Researcher: The target is a 2OG-Fe dioxygenase family protein from Enterobacterales: MLLDNIFIEGAQFSSKTLQEQTFREMYDKLEFDPYANEKIRKRAYRRYTFTAKKGLVKSNNSTYFQTYDSNNVDGGKNRDFIDIPDEITNNELFKKTLLTDVDYIINKTKLNQFDIGVHPIRYVATEKHPSYSSPLWLHKDDEDLVFLHFLSKSDNAVGGDSIISKDGKSINIVKSLSTFMDTIVLTKEFFHAVTPLGCTQQNSTSYRDILLVTLESKVQKK

The starting minibinder is: DRFKSILKFQLEELKIIDKQLDKLIEERKEKGDKDEEEDEEIKKAKKTVKKLIKIFKNKIEKN

Predicted complex (target, then binder):
Amino acid sequence: MLLDNIFIEGAQFSSKTLQEQTFREMYDKLEFDPYANEKIRKRAYRRYTFTAKKGLVKSNNSTYFQTYDSNNVDGGKNRDFIDIPDEITNNELFKKTLLTDVDYIINKTKLNQFDIGVHPIRYVATEKHPSYSSPLWLHKDDEDLVFLHFLSKSDNAVGGDSIISKDGKSINIVKSLSTFMDTIVLTKEFFHAVTPLGCTQQNSTSYRDILLVTLESKVQKK
Amino acid sequence: DRFKSILKFQLEELKIIDKQLDKLIEERKEKGDKDEEEDEEIKKAKKTVKKLIKIFKNKIEKN
Repeated sequence: MLLDNIFIEGAQFSSKTLQEQTFREMYDKLEFDPYANEKIRKRAYRRYTFTAKKGLVKSNNSTYFQTYDSNNVDGGKNRDFIDIPDEITNNELFKKTLLTDVDYIINKTKLNQFDIGVHPIRYVATEKHPSYSSPLWLHKDDEDLVFLHFLSKSDNAVGGDSIISKDGKSINIVKSLSTFMDTIVLTKEFFHAVTPLGCTQQNSTSYRDILLVTLESKVQKK
Repeated sequence: DRFKSILKFQLEELKIIDKQLDKLIEERKEKGDKDEEEDEEIKKAKKTVKKLIKIFKNKIEKN
């Protein structure tokens, strides 16, 4: 079925509990997205280049771009986010996640050299102020492959459901990620949306933490 | 003002999602799809979308 081709259970990424817990807690170090109109999400960005000889190496290019066609809210501009904090990049589970995604990319595409973008994101909502991703409605990303890894969601959170469509009009799959490292793999075969995040408690904040890993469309050579 | 426009856009998208989840439920019935886990996911998503619609309406009306 369609879900079997795009969903990876978190058990394939999960290891023992302490690394998992510290990975989730490091999201407290993220800073608010300066390109969002409101304080609705925190994020960072780092680009890596993969080669067989060197493995993953941090790229000097730290600017992220989406076309306006793929993101009609925040697209069409270069965005400079803060670099990923060392507490996150030094975490062993983070490293294993990236290498697992790299292996998937190699097996799927047969590429042996490529760049990936890595985006830790914390969506934040209150009862009176929902959070949203950009874009909200069904779209295709610019990237050929996107891994959406779920890390955690507060008990008072509502929403953040993934929606998949073959034709960009009808919903074929809806999935609520709930287990650490449950993963959706997005390709250009399908349209995708994520519903907004809300909070069910007064005077409280809710959150949803994800890690996006993107195969960049083109490899830049020296 | 720009934020209010984004909220209104997202509210309309949520309403579309709600109606399309109804269509998905109906299509699965017509095809005889019998996957209880998928059915539960769809029902949960409908409840969530309805809650989000209320949240967005309240935010738009109070601002």

Where does it sit?

Modeller: Its two helices lie across target loops carrying H129, P130, Y132, L136, W137, I171 and P196, and strands carrying I163 and V174. All structures and outcomes here are computed, with no experimental confirmation. Each candidate is compared with the best design so far, the reference.

Researcher: Do A45→G and L52→E, in helix 2, cost us binding?

Modeller: Yes, predicted binding falls sharply, and no reliable pose remains. A45 rested on the target's V174, and L52 on its P196. Glycine may loosen the helix, and glutamate puts charge against a nonpolar ring; either could be responsible.

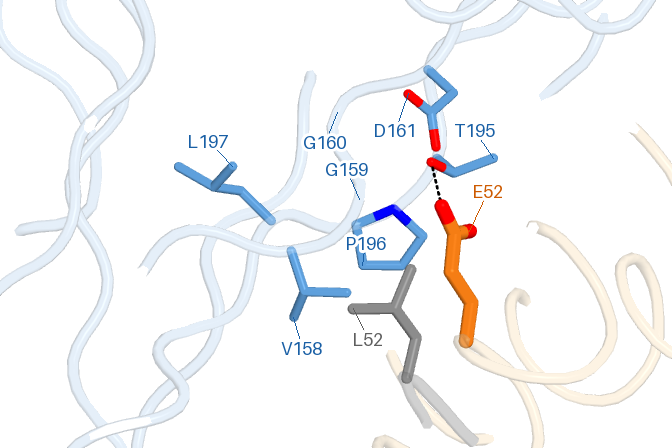
L52→E near the target's V158 and P196, with the old side chain gray, the new one orange and target residues blue. Throughout, dashed lines are the polar contacts of just the one model drawn; the text follows the consensus of the predictions, so the two can differ.

Researcher: Would L24→I, in helix 1, be preferred?

Modeller: No, the reference is predicted to bind far better. L24 only grazes the target's I171 and N172, yet isoleucine leaves no dependable pose. Such light contact doesn't explain it; branching near the backbone may disturb the helix.

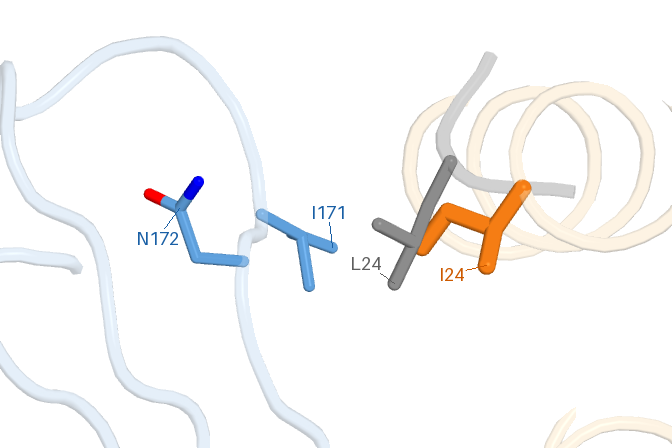
L24→I beside the target's I171 and N172.

Researcher: Does R2→H leave binding intact?

Modeller: Yes, and it improves predicted binding, so this becomes the reference. Arginine brushed the target's N37 and V73; histidine brushes only N37. Binder Q10 also leaves target L136, and binder E41 loses its salt bridge to K175, so the contacts don't account for the gain.

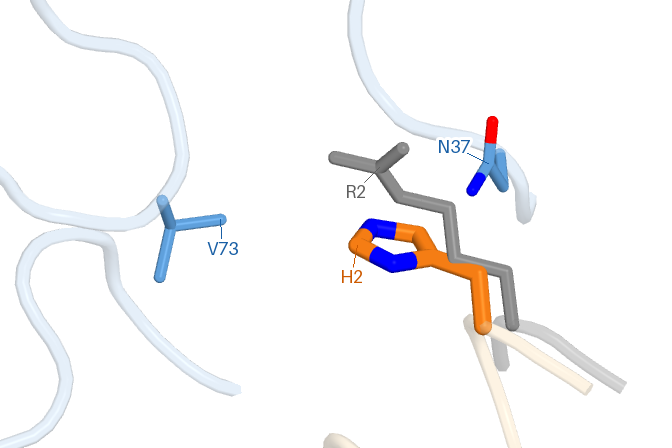
R2→H near the target's N37 and V73.

Researcher: Any penalty from I17→T with Q20→L?

Modeller: None; it's a predicted bonus, and both are kept. T17 retains the target's W137 but gives up I163 and I171. L20 covers S170 as well as I171, and binder Q10 gains a hydrogen bond to the L136 backbone. Leucine plausibly suits the nonpolar I171 better than glutamine, though neither change is isolated.

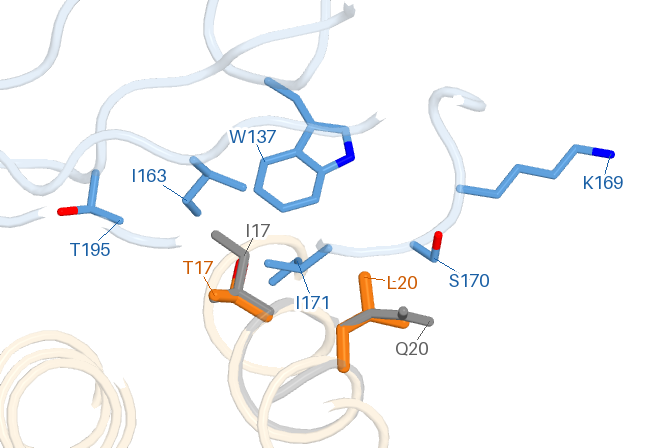
I17→T and Q20→L among the target's W137, I163, S170 and I171.

Researcher: Does E41→M cost anything?

Modeller: Yes, much of the predicted binding. The glutamate hydrogen-bonded to the backbone of target S176. Methionine lies against V174 and K175 without that bond, while binder L21 and A45 slip off V174. The polar link probably holds helix 2 in place.

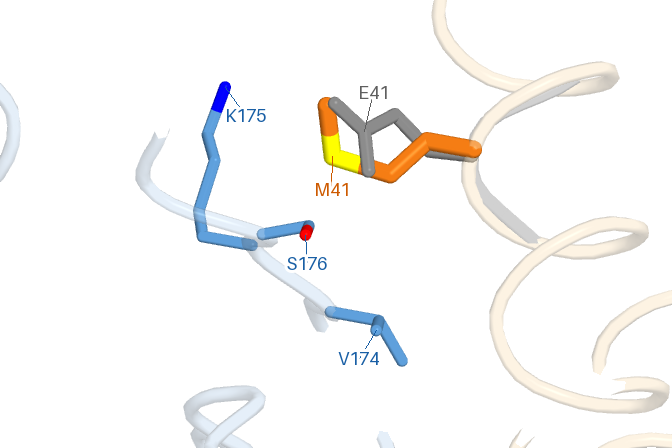
E41→M beside the target's V174, K175 and S176.

Researcher: Would a candidate with F3→A, L52→F and K59→L be preferred?

Modeller: No, the model favors the reference. F52 spreads from the target's P196 onto P130, L197 and G198. However, A3 gives up E38, L59 keeps H129 but loses P130, and binder I6 and F9 come away from L136. The larger ring may displace helix 1, but the changes can't be separated.

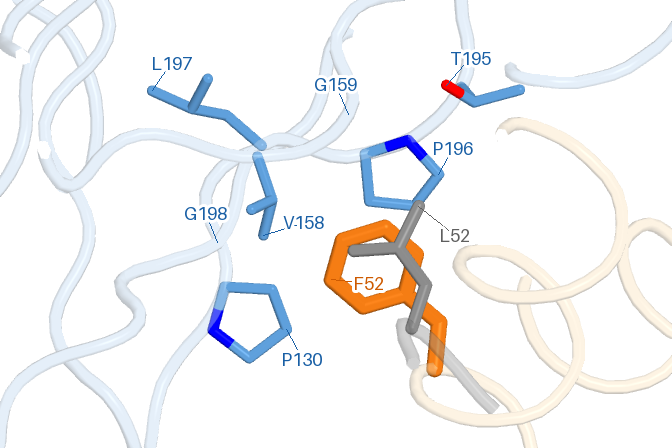
L52→F by the target's P130, P196, L197 and G198.

Researcher: Do L21→I and K51→S leave binding intact?

Modeller: No, they severely impair predicted binding. L21 lay against the target's I171 and V174, whereas isoleucine just skims I171. Serine hardly reaches V158, where the lysine rested. Both changes thin the nonpolar packing, and either may matter.

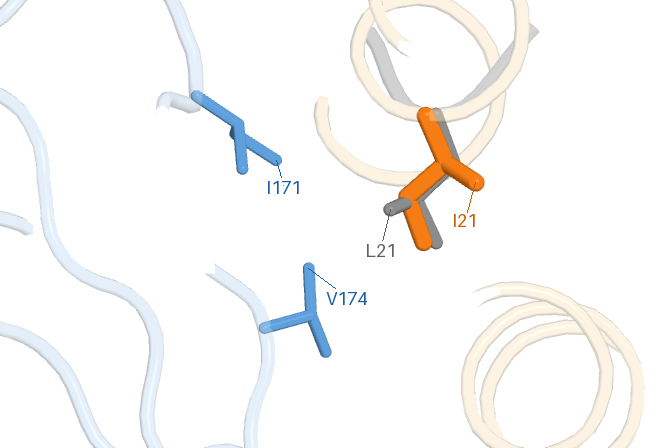
L21→I near the target's I171 and V174.

Researcher: Any penalty from H2→R, F9→E and T17→I?

Modeller: None predicted, and no bonus either, so the reference stays. R2 and E9 make no steady contact, giving up the target's N37 and L136, while position 17 moves from W137 to I163. Binder E13 now meets L136, so losses and gains may cancel.

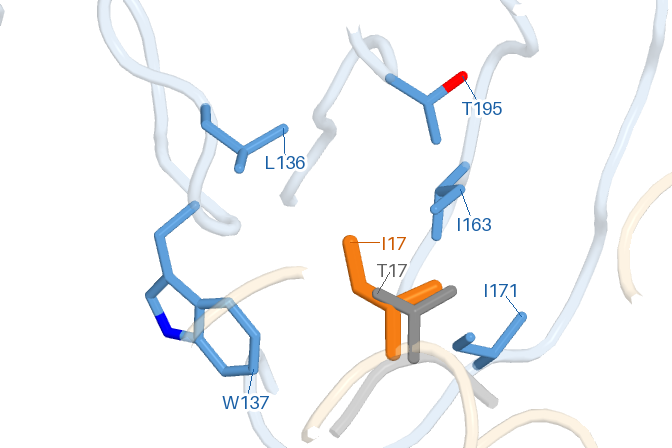
T17→I near the target's W137 and I163.

Researcher: Do L7→I and A45→V cost us anything?

Modeller: No, predicted binding rises, and both carry forward. Position 7 remains marginal, near the target's P130. V45 keeps V174 and adds D161, while binder K44 reaches S176 and L52 reaches V158, although some packing elsewhere goes. Valine filling spare room is the likelier explanation.

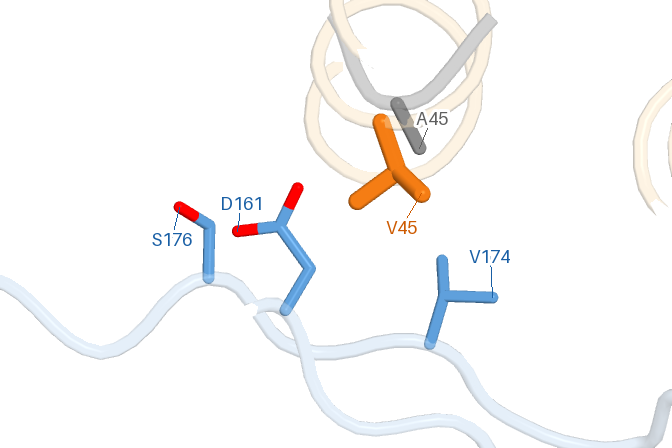
A45→V beside the target's D161 and V174.

Researcher: Would Q10→H be preferred?

Modeller: No; neither is predicted to bind better, and Q10 stays. Glutamine hydrogen-bonded to the target's L136 backbone, whereas the histidine ring lies against Y132 and W137. The hydrogen bond to W137 passes from binder E13 to T17. It looks like an even trade.

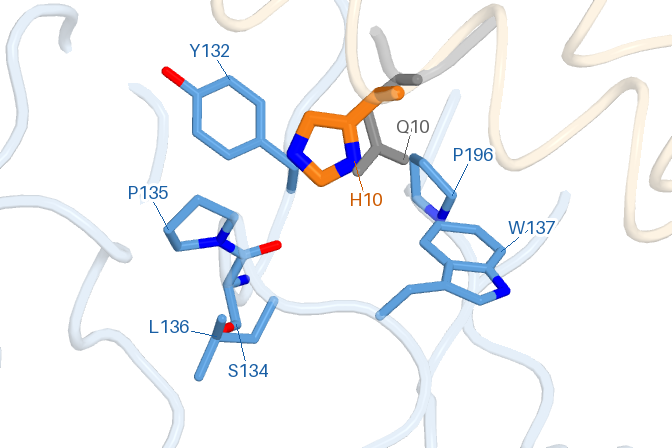
Q10→H among the target's Y132, L136 and W137.

Researcher: Does binding survive E13→P, L21→E and L24→I?

Modeller: No, predicted binding drops steeply, without a credible pose. E13 hydrogen-bonded to the target's W137, and both leucines covered I171. Proline disrupts helices, glutamate suits a nonpolar patch poorly, and L24→I was already damaging alone.

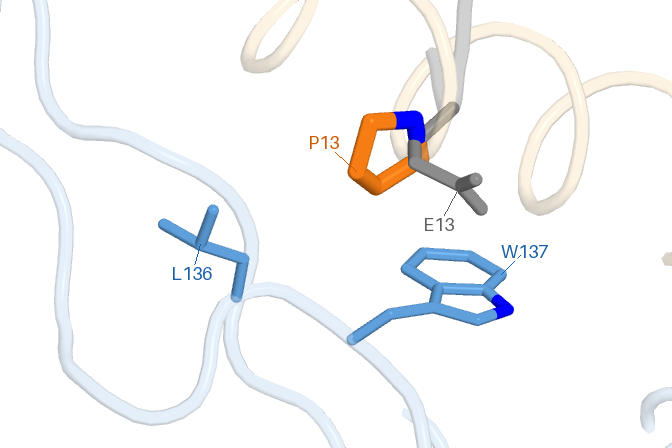
E13→P, overlaid on the reference pose, near the target's L136 and W137.

Researcher: Any penalty from F9→Y, E13→T and E41→F?

Modeller: Yes, a heavy predicted penalty, and the pose becomes uncertain. F9 sat on the target's L136, E13 bonded to W137, and E41 to the S176 backbone. Like methionine, phenylalanine cannot make that last bond, which makes position 41 a suspect.

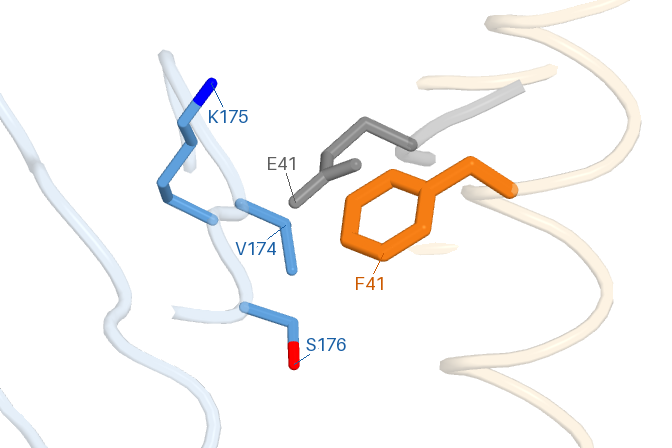
E41→F by the target's V174, K175 and S176.

Researcher: Do F3→L and L14→K cost us binding?

Modeller: Yes, the predicted loss is large. L3 keeps the target's E38 but loses H129 and Y132. K14 still meets P196 and adds T195, while binder Q10 leaves L136. Bringing charge into a nonpolar contact may be costly, though the smaller residue at 3 could contribute.

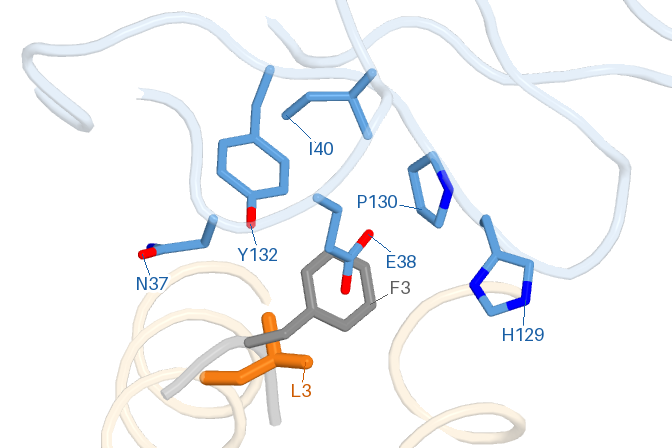
F3→L near the target's E38, H129 and Y132.

Researcher: Would F3→K, Q10→H and T48→A together be preferred?

Modeller: Yes, this candidate is predicted to bind better and becomes the reference. K3 lies against the target's N37 and E38, where positive charge may suit the glutamate. H10 again takes Y132 and W137, and A48 only skims V158, G159 and D161, whereas threonine rested on V158. Q10→H alone was neutral, so the gain presumably involves the other changes. Losing the ring at 3 is evidently tolerable, casting more suspicion on L14→K.

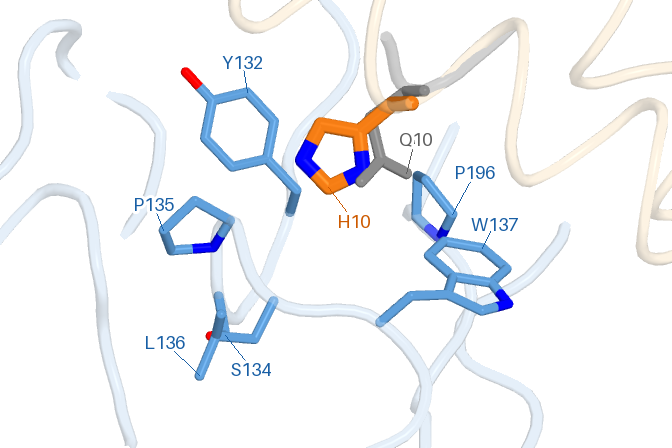
Q10→H beside the target's Y132, L136 and W137.

Researcher: Do E13→Q and T17→I leave binding intact?

Modeller: Yes, predicted binding is essentially untouched, and neither is adopted. Q13 rests on the target's W137 as glutamate did. I17 exchanges threonine's hydrogen bond to W137 for packing against W137 and I163, apparently of similar value.

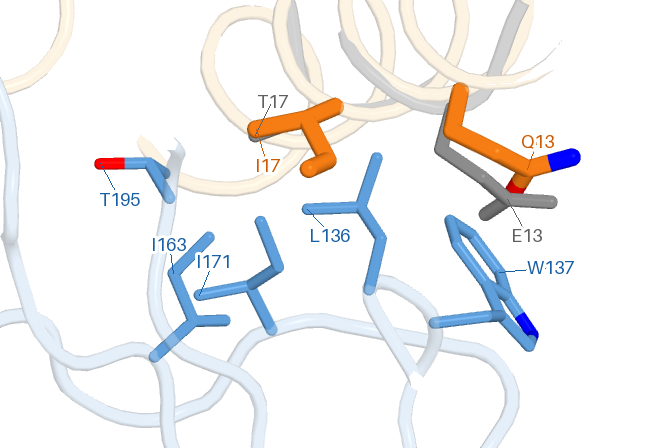
E13→Q and T17→I near the target's W137 and I163.

Researcher: Any penalty from I7→L and I16→M?

Modeller: The model shows neither penalty nor bonus, so the reference stands. I7 only grazed the target's Y132, and L7, I16 and M16 make no lasting contact. This supports valine at 45 as the source of the earlier gain.

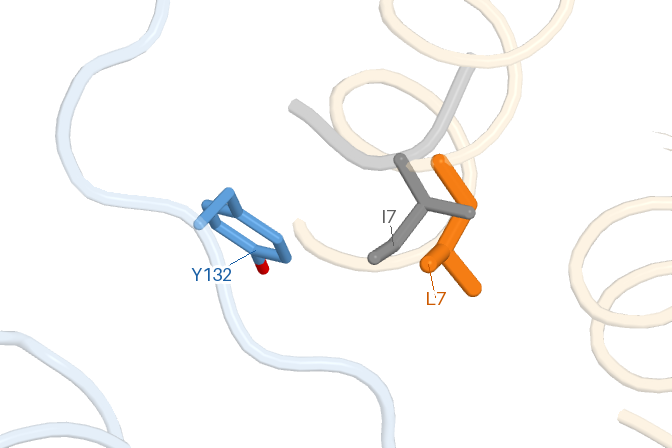
I7→L near the target's Y132.

Researcher: Which design is best overall?

Modeller: The current reference, predicted to bind far better than the start, with a confidently modelled interface. It carries R2→H, F3→K, L7→I, Q10→H, I17→T, Q20→L, T48→A and A45→V: DHKKSIIKFHLEELKITDKLLDKLIEERKEKGDKDEEEDEEIKKVKKAVKKLIKIFKNKIEKN

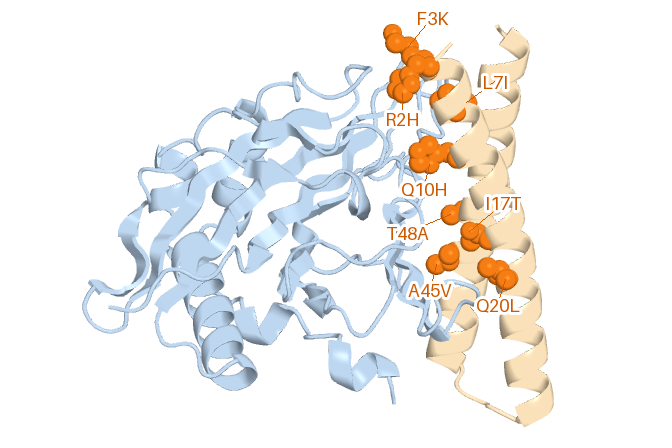
The final complex, with the target pale blue, the binder pale orange and side chains that differ from the start as orange spheres.

Researcher: What does this target want from a binder?

Modeller: The predictions favor nonpolar packing held in place by polar contacts. On helix 1, that means leucines at 20, 21 and 24 over the target's I171, and L14 against W137 and P196. On helix 2, they favor V45 on V174, L52 on P196 and K51 along V158, with I55 and F56 covering P130. Glutamate at 41, bonded to the S176 backbone, has direct support from a single change, as do L24 and H2, which ends up hydrogen-bonded to N37.

Around the target's W137 there is latitude: glutamine or histidine at 10, glutamate or glutamine at 13, and threonine or isoleucine at 17. Lysine at 3 appears to suit E38.

The predictions argue most clearly against isoleucine at 24 and replacing E41 with a nonpolar residue. Charge at 14, 21 or 52, proline or glycine within the helices, isoleucine at 21 and serine at 51 also look unfavorable, though each appears only alongside other changes.